# Swaps in a minibinder against a Myxococcota DUF1569 protein

The target was a DUF1569 domain-containing protein from Myxococcota.

Target sequence: MSRTLRMMTWERVRTELDALERAEGASVPGPWTLPQVLVHCAQSIDCSLDGYPRLRPALFRATIGRIAKRKFLSQGFMSHGLDAAIPGAPALEDAGLAPALARLRQAITRFEAADASALKPHLAYGPCDKREYEALHAMHLADHLCAVQRFPAPRAA

Starting binder: EDFKEIFEEFLEELEEYEKRGASDEELFKLYEKLYEKLEKYFDKLGFSDADIEKFFDENKEFFEKLYNKPHPYTPKLLDIIFKLID

All structures and binding effects here were computed, and confirming them would take experiments.

## D57E/F63L/F82W

Binder F82, in helix 4, lay against target A68 and Y125, while D57 and F63 in helix 3 had no steady partners. The mutant ranked better and became the best design so far. W82 met target R56, F60 and A124, E57 formed a salt bridge with target R66, and L63 stayed unengaged. The larger ring, the new charge pair or both may have helped.

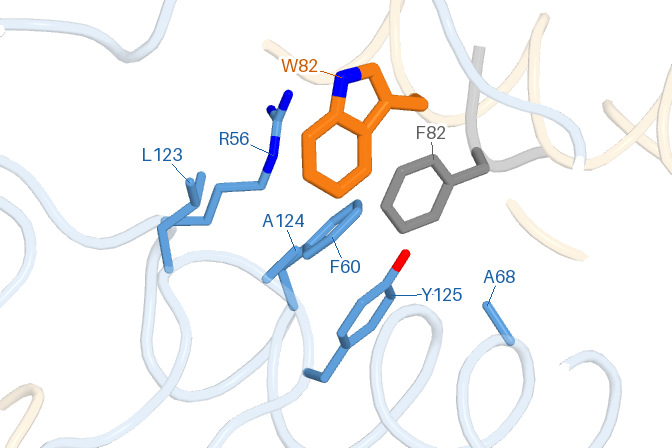
F82W (old side chain gray, new orange) with target R56, F60, A68, A124 and Y125 (blue). Dashes in these pictures mark polar contacts in a single prediction; a bond that most other predictions lack is treated as absent in the text.

## L38Y/I85L

Binder L38 in helix 2 touched target L59, and I85 in the terminal loop touched target F60. Predicted affinity decreased sharply. Y38 still met target L59 and L85 added target I64 and A124, but the binder shifted, and its Y67 lost a hydrogen bond to the target A62 backbone. The new side-chain shapes may have fitted locally at a cost elsewhere.

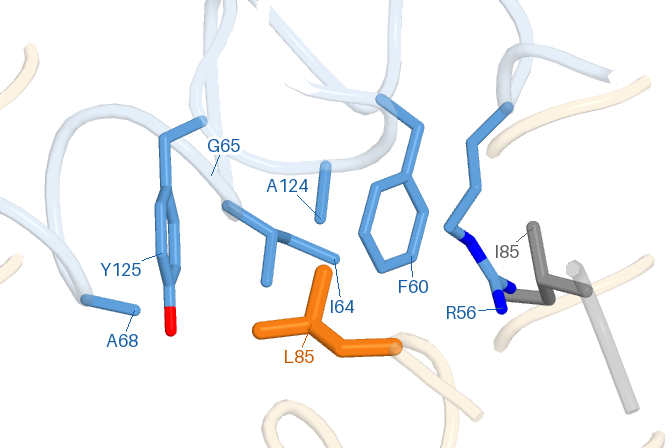
I85L near target F60, I64 and A124, with the old binder overlaid on the new pose.

## E39A/E64D/D86Y

Binder E39 rested on target L59, while E64 and D86 formed salt bridges with target R70 and R56, respectively. This mutant ranked far worse. In a shifted pose, A39 only grazed target L59, D64 paired with target R66, and Y86 met target H80 and H122. Binder W82 left target F60, a possible contributor to the decline.

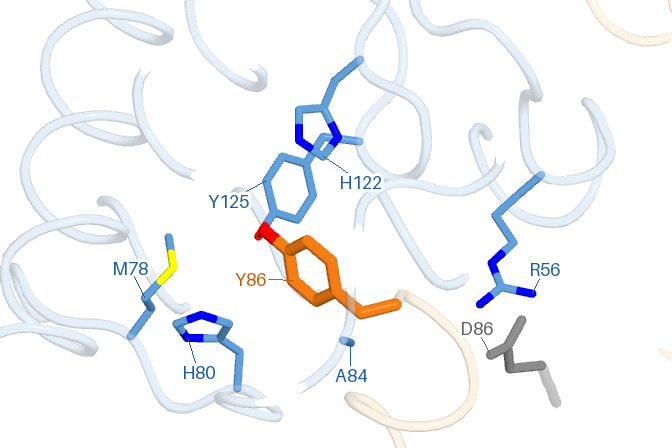
D86Y near target R56, H80 and H122, with the old binder overlaid on the new pose.

## E53M/D86P

These swaps removed two salt bridges, from binder E53 to target R61 and from binder D86 to target R56. The pair was predicted to boost binding and was carried forward. The binder repositioned, with M53 against target A58, R61 and A62, and P86 against target loop residues A84, A85, I86 and L123. Covering these mostly nonpolar patches plausibly outweighed the lost charge pairs.

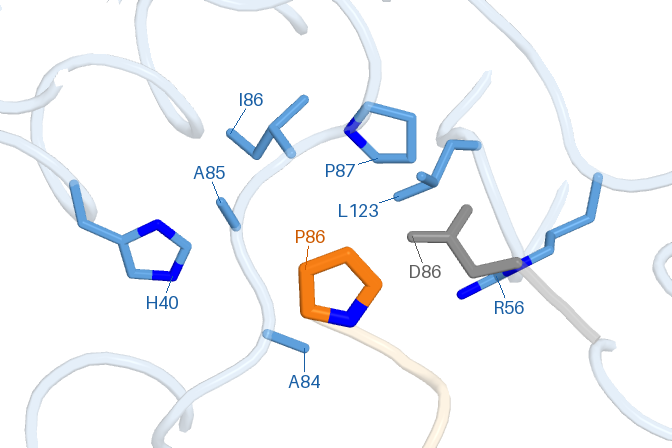
D86P near target R56, A84, A85, I86 and L123, with the old binder overlaid on the new pose.

## I52G/F56L/N68Q

Along binder helix 3, I52 touched target A58 and L59, F56 covered target L59, A62 and T63, and N68 brushed target R70. The mutant ranked far worse than the best design so far. No reliable pose emerged to explain why, though glycine removes a packing side chain and tends to destabilize helices.

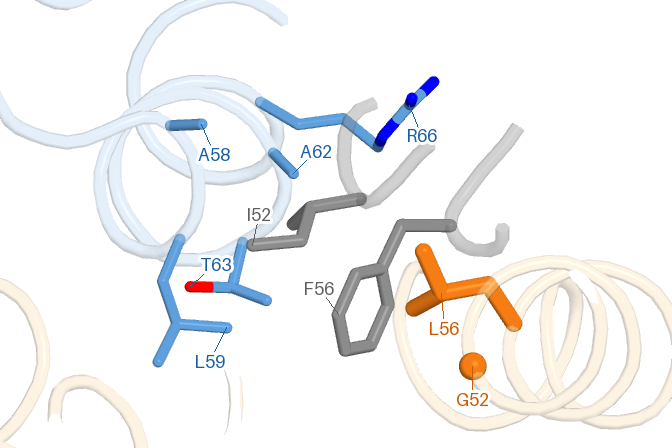
F56L and I52G overlaid on the earlier pose, near target A58, L59, A62 and T63.

## E39L/D49Y/W82L

Binder E39 grazed target L59, D49 touched target A58, and W82 by now sat against target I67, A68, K71 and F72. The swaps were predicted to diminish binding greatly, and the binder could not be placed with confidence. Leucine may have been too small to replace tryptophan, but its effect was not isolated.

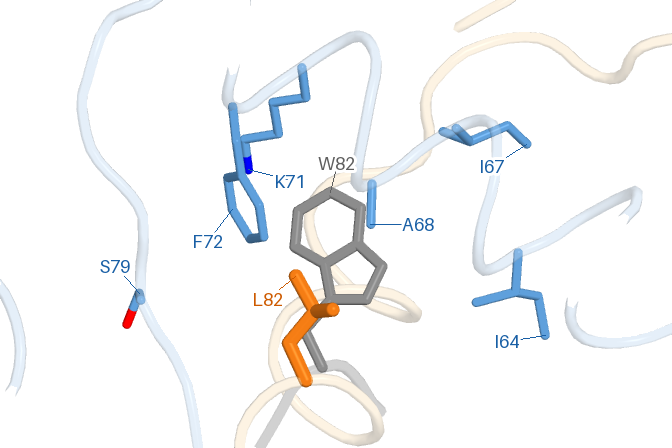
W82L with target I67, A68, K71 and F72.

## D49K/E57W/W82D

Binder D49 met target A58, E57 paired with target R66, and W82 occupied the patch around target A68 and F72. Predicted affinity decreased steeply, leaving no trustworthy contacts to inspect. Burying a charged aspartate in place of a large aromatic ring would probably be costly, and W57 could not form a salt bridge.

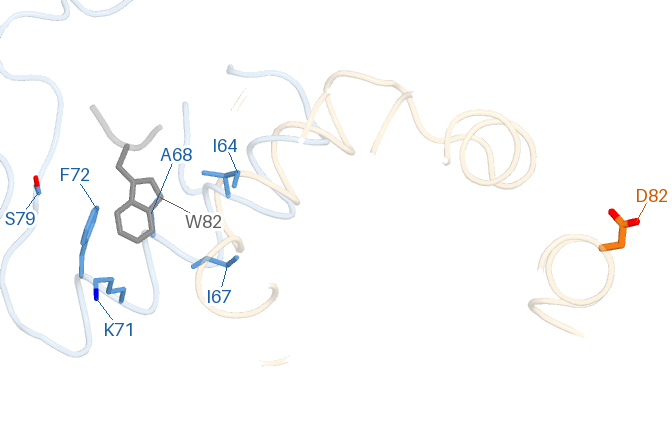
W82D overlaid on the earlier pose, near target I67, A68, K71 and F72.

## L38F/E39H/F56Y

Binder L38, F56 and, marginally, E39 converged on target L59, with F56 also touching target A62 and T63. The mutant ranked much worse, and its placement was uncertain. The added bulk may have crowded the space around target L59.

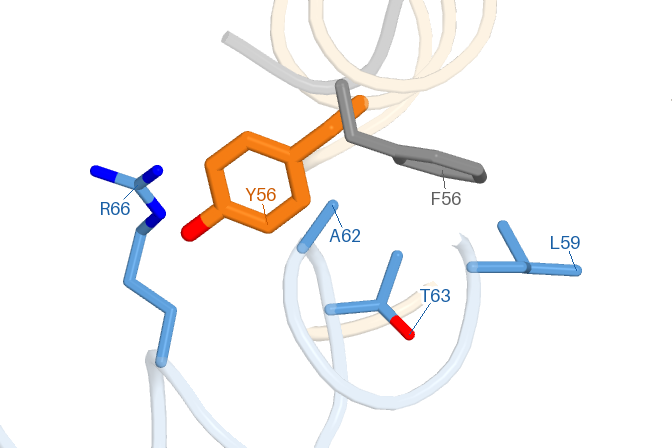
F56Y with target L59, A62, T63 and R66.

## F56L/Y67L

Leucine replaced two rings in binder helix 3: F56, on target L59, A62 and T63, and Y67, on target I67. This was predicted to diminish binding substantially. Without a dependable pose the cause remained unclear, although keeping both positions hydrophobic was evidently not enough.

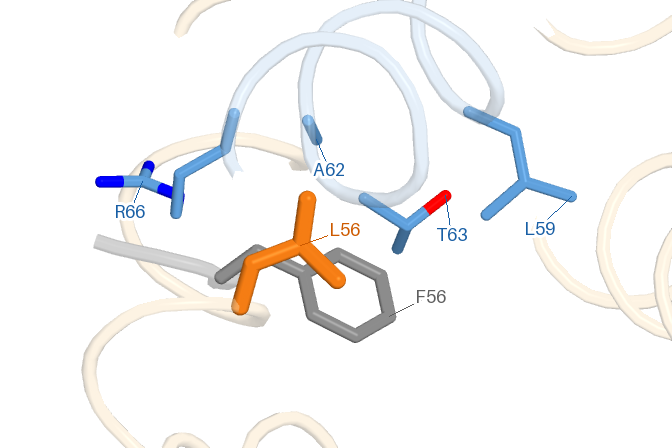
F56L overlaid on the earlier pose, near target L59, A62 and T63.

## F42I/E57D/I85A

Binder F42 touched target L59, and E57 paired with target R66. Binder I85 contacted target F60, A124 and Y125 and shared a backbone hydrogen bond with target G81. The mutant ranked worse. I42 and D57 kept their partners, but A85 retained only target Y125, and binder W82 lost target A68 and K71. Thinner packing near the binder's C-terminus was a likely cause.

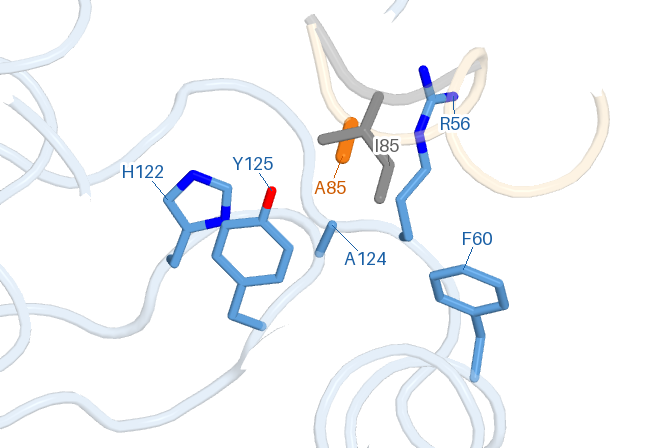
I85A with target F60, A124 and Y125.

## Y35K/F56H/L63P

Binder Y35 lay on target L59 and I64 and hydrogen-bonded to target T63. Binder F56 covered target L59, A62 and T63, the last also touched by binder L63. Predicted affinity decreased by a wide margin. H56 and P63 still reached target T63, but binder positions 35, 42 and 56 all lost target L59. Uncovering that leucine may have hurt, as may proline distorting helix 3.

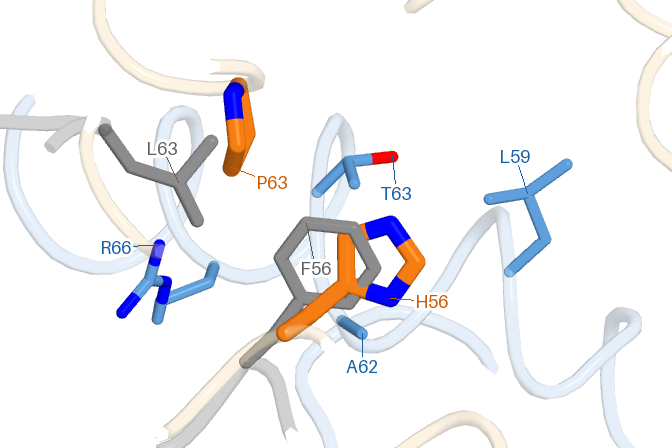
F56H and L63P with target L59, A62, T63 and R66.

## D49P/I52L/L63Y

In binder helix 3, D49 touched target A58, I52 touched target A58 and L59, and L63 touched target T63. The mutant ranked far worse and gave no credible pose. Altered shapes at positions 49 and 52 might have spoiled the fit around target A58, though no contacts could confirm this.

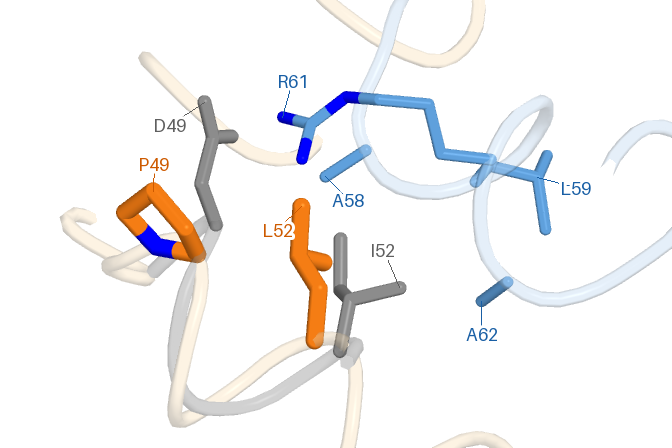
I52L and D49P with target A58, L59, R61 and A62.

## L38F/F56K/N68H

Binder L38 and F56 shared target L59, F56 also reached target A62 and T63, and N68 skimmed target R70. The swaps were predicted to diminish binding severely, and the complex was too uncertain to interpret. Crowding by F38, or repulsion between binder K56 and target R66, could have contributed.

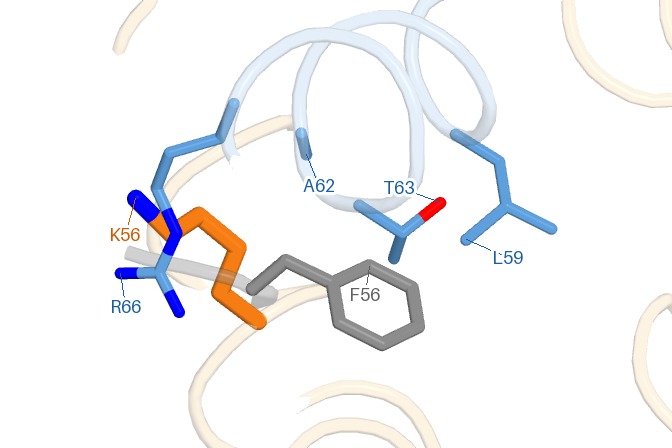
F56K with target L59, A62, T63 and R66.

## Y35Q/K60A/P75D

Binder Y35 contacted target L59, T63 and I64, whereas K60 and P75 had no lasting partners. Predicted affinity increased, making this the best design so far. Q35 only brushed target L59 and A60 stayed unengaged, but D75 formed a salt bridge with target K71, and binder L78 settled onto target I64, A68 and K71. Closer engagement of helix 4 probably outweighed losing the tyrosine contacts and the bridge from binder E57 to target R66.

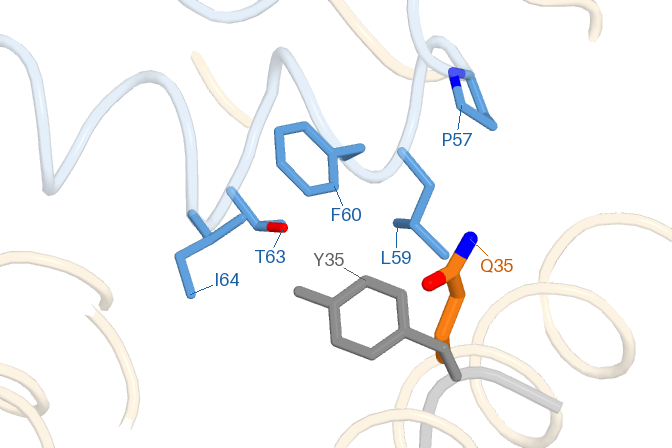
Y35Q with target L59, F60, T63 and I64.

## D2S/Y31F/H71S

Binder loop residues D2 and H71 had no steady target contacts, and Y31 in helix 2 lightly touched target F60 and I64. The mutant ranked worse. F31 engaged target I64, while binder L78 lost that partner, E64 lost its packing against target R70, and Y67 left target I67. Those losses may have mattered, but other contacts formed, so the explanation was incomplete.

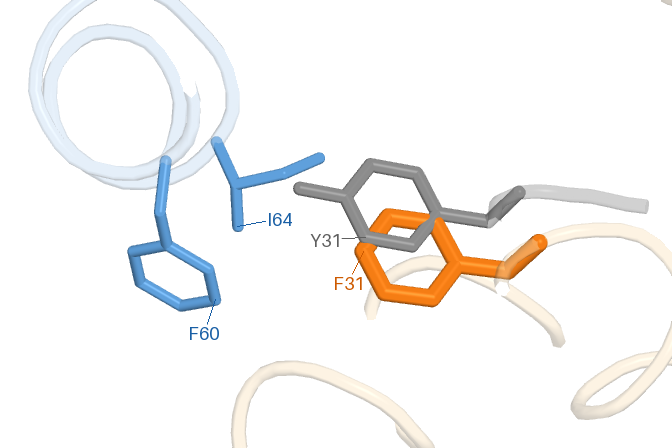
Y31F with target F60 and I64.

## F56G/Y67A/L84Q

Binder F56 covered target L59, A62 and T63, Y67 lay on target I67 and K71, and L84 grazed target A84. The mutant ranked about the same and was not kept. The G56 backbone hydrogen-bonded to target R66, A67 touched target I67, R70 and K71, and Q84 skimmed target R56 and A84. Binder A60 and L63 also reached target R66, suggesting that helix 3 repacked to compensate for the missing rings.

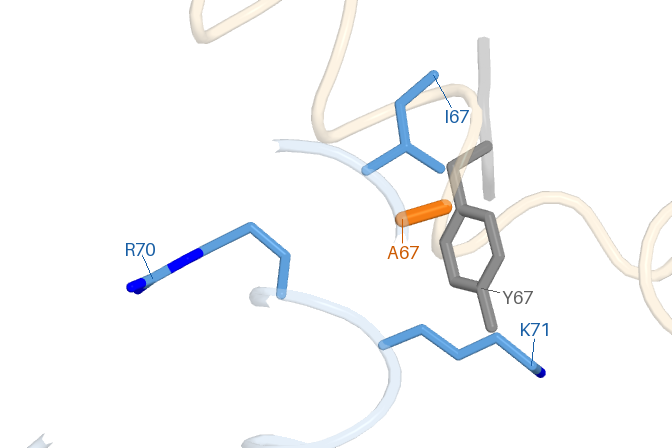
Y67A near target I67, R70 and K71, with the old binder overlaid on the new pose.

## Final design: Y35Q/E53M/D57E/K60A/F63L/P75D/F82W/D86P

The overall best design ranked far better than the start, and its interface was predicted with confidence.

Final sequence: EDFKEIFEEFLEELEEYEKRGASDEELFKLYEKLQEKLEKYFDKLGFSDADIMKFFEENAEFLEKLYNKPHPYTDKLLDIIWKLIP

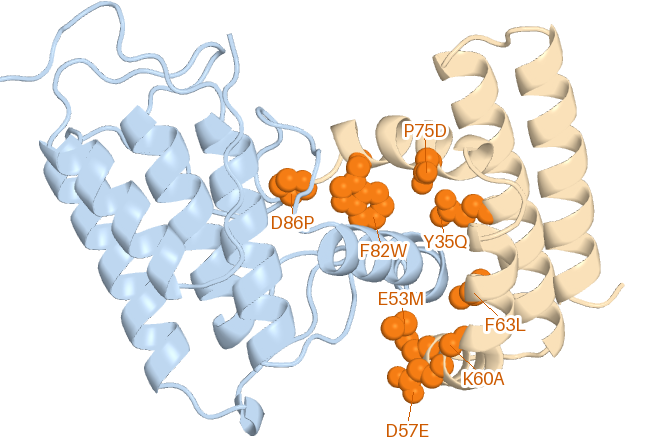
The final complex, with the target pale blue, the binder pale orange and side chains that differ from the start as orange spheres.

## What the predictions favored

Every mutant combined swaps, so preferences at single positions remained inferences. The predictions favored nonpolar packing by binder helix 4 and the terminal loop. A large aromatic, W82, lay among target F60, I64, A68, F72 and Y125, supported by aliphatic L78, I81 and I85. Binder P86 covered the target loop at A84 to I86, and acidic E64 and D75 paired with target R70 and K71.

At a second patch, hydrophobic binder L38, F42, I52 and F56 surrounded target L59, with D49 and M53 against target A58. The rings of binder F56 and Y67 were dispensable in one combination using glycine and alanine, although every mutant with leucine, tyrosine, histidine or lysine at 56 ranked far worse.

Combinations to avoid, by these predictions, included those with aromatics at binder position 38, replacements for D49 or I52, proline at 63 within helix 3, leucine or aspartate at 82, and leucine or alanine at 85.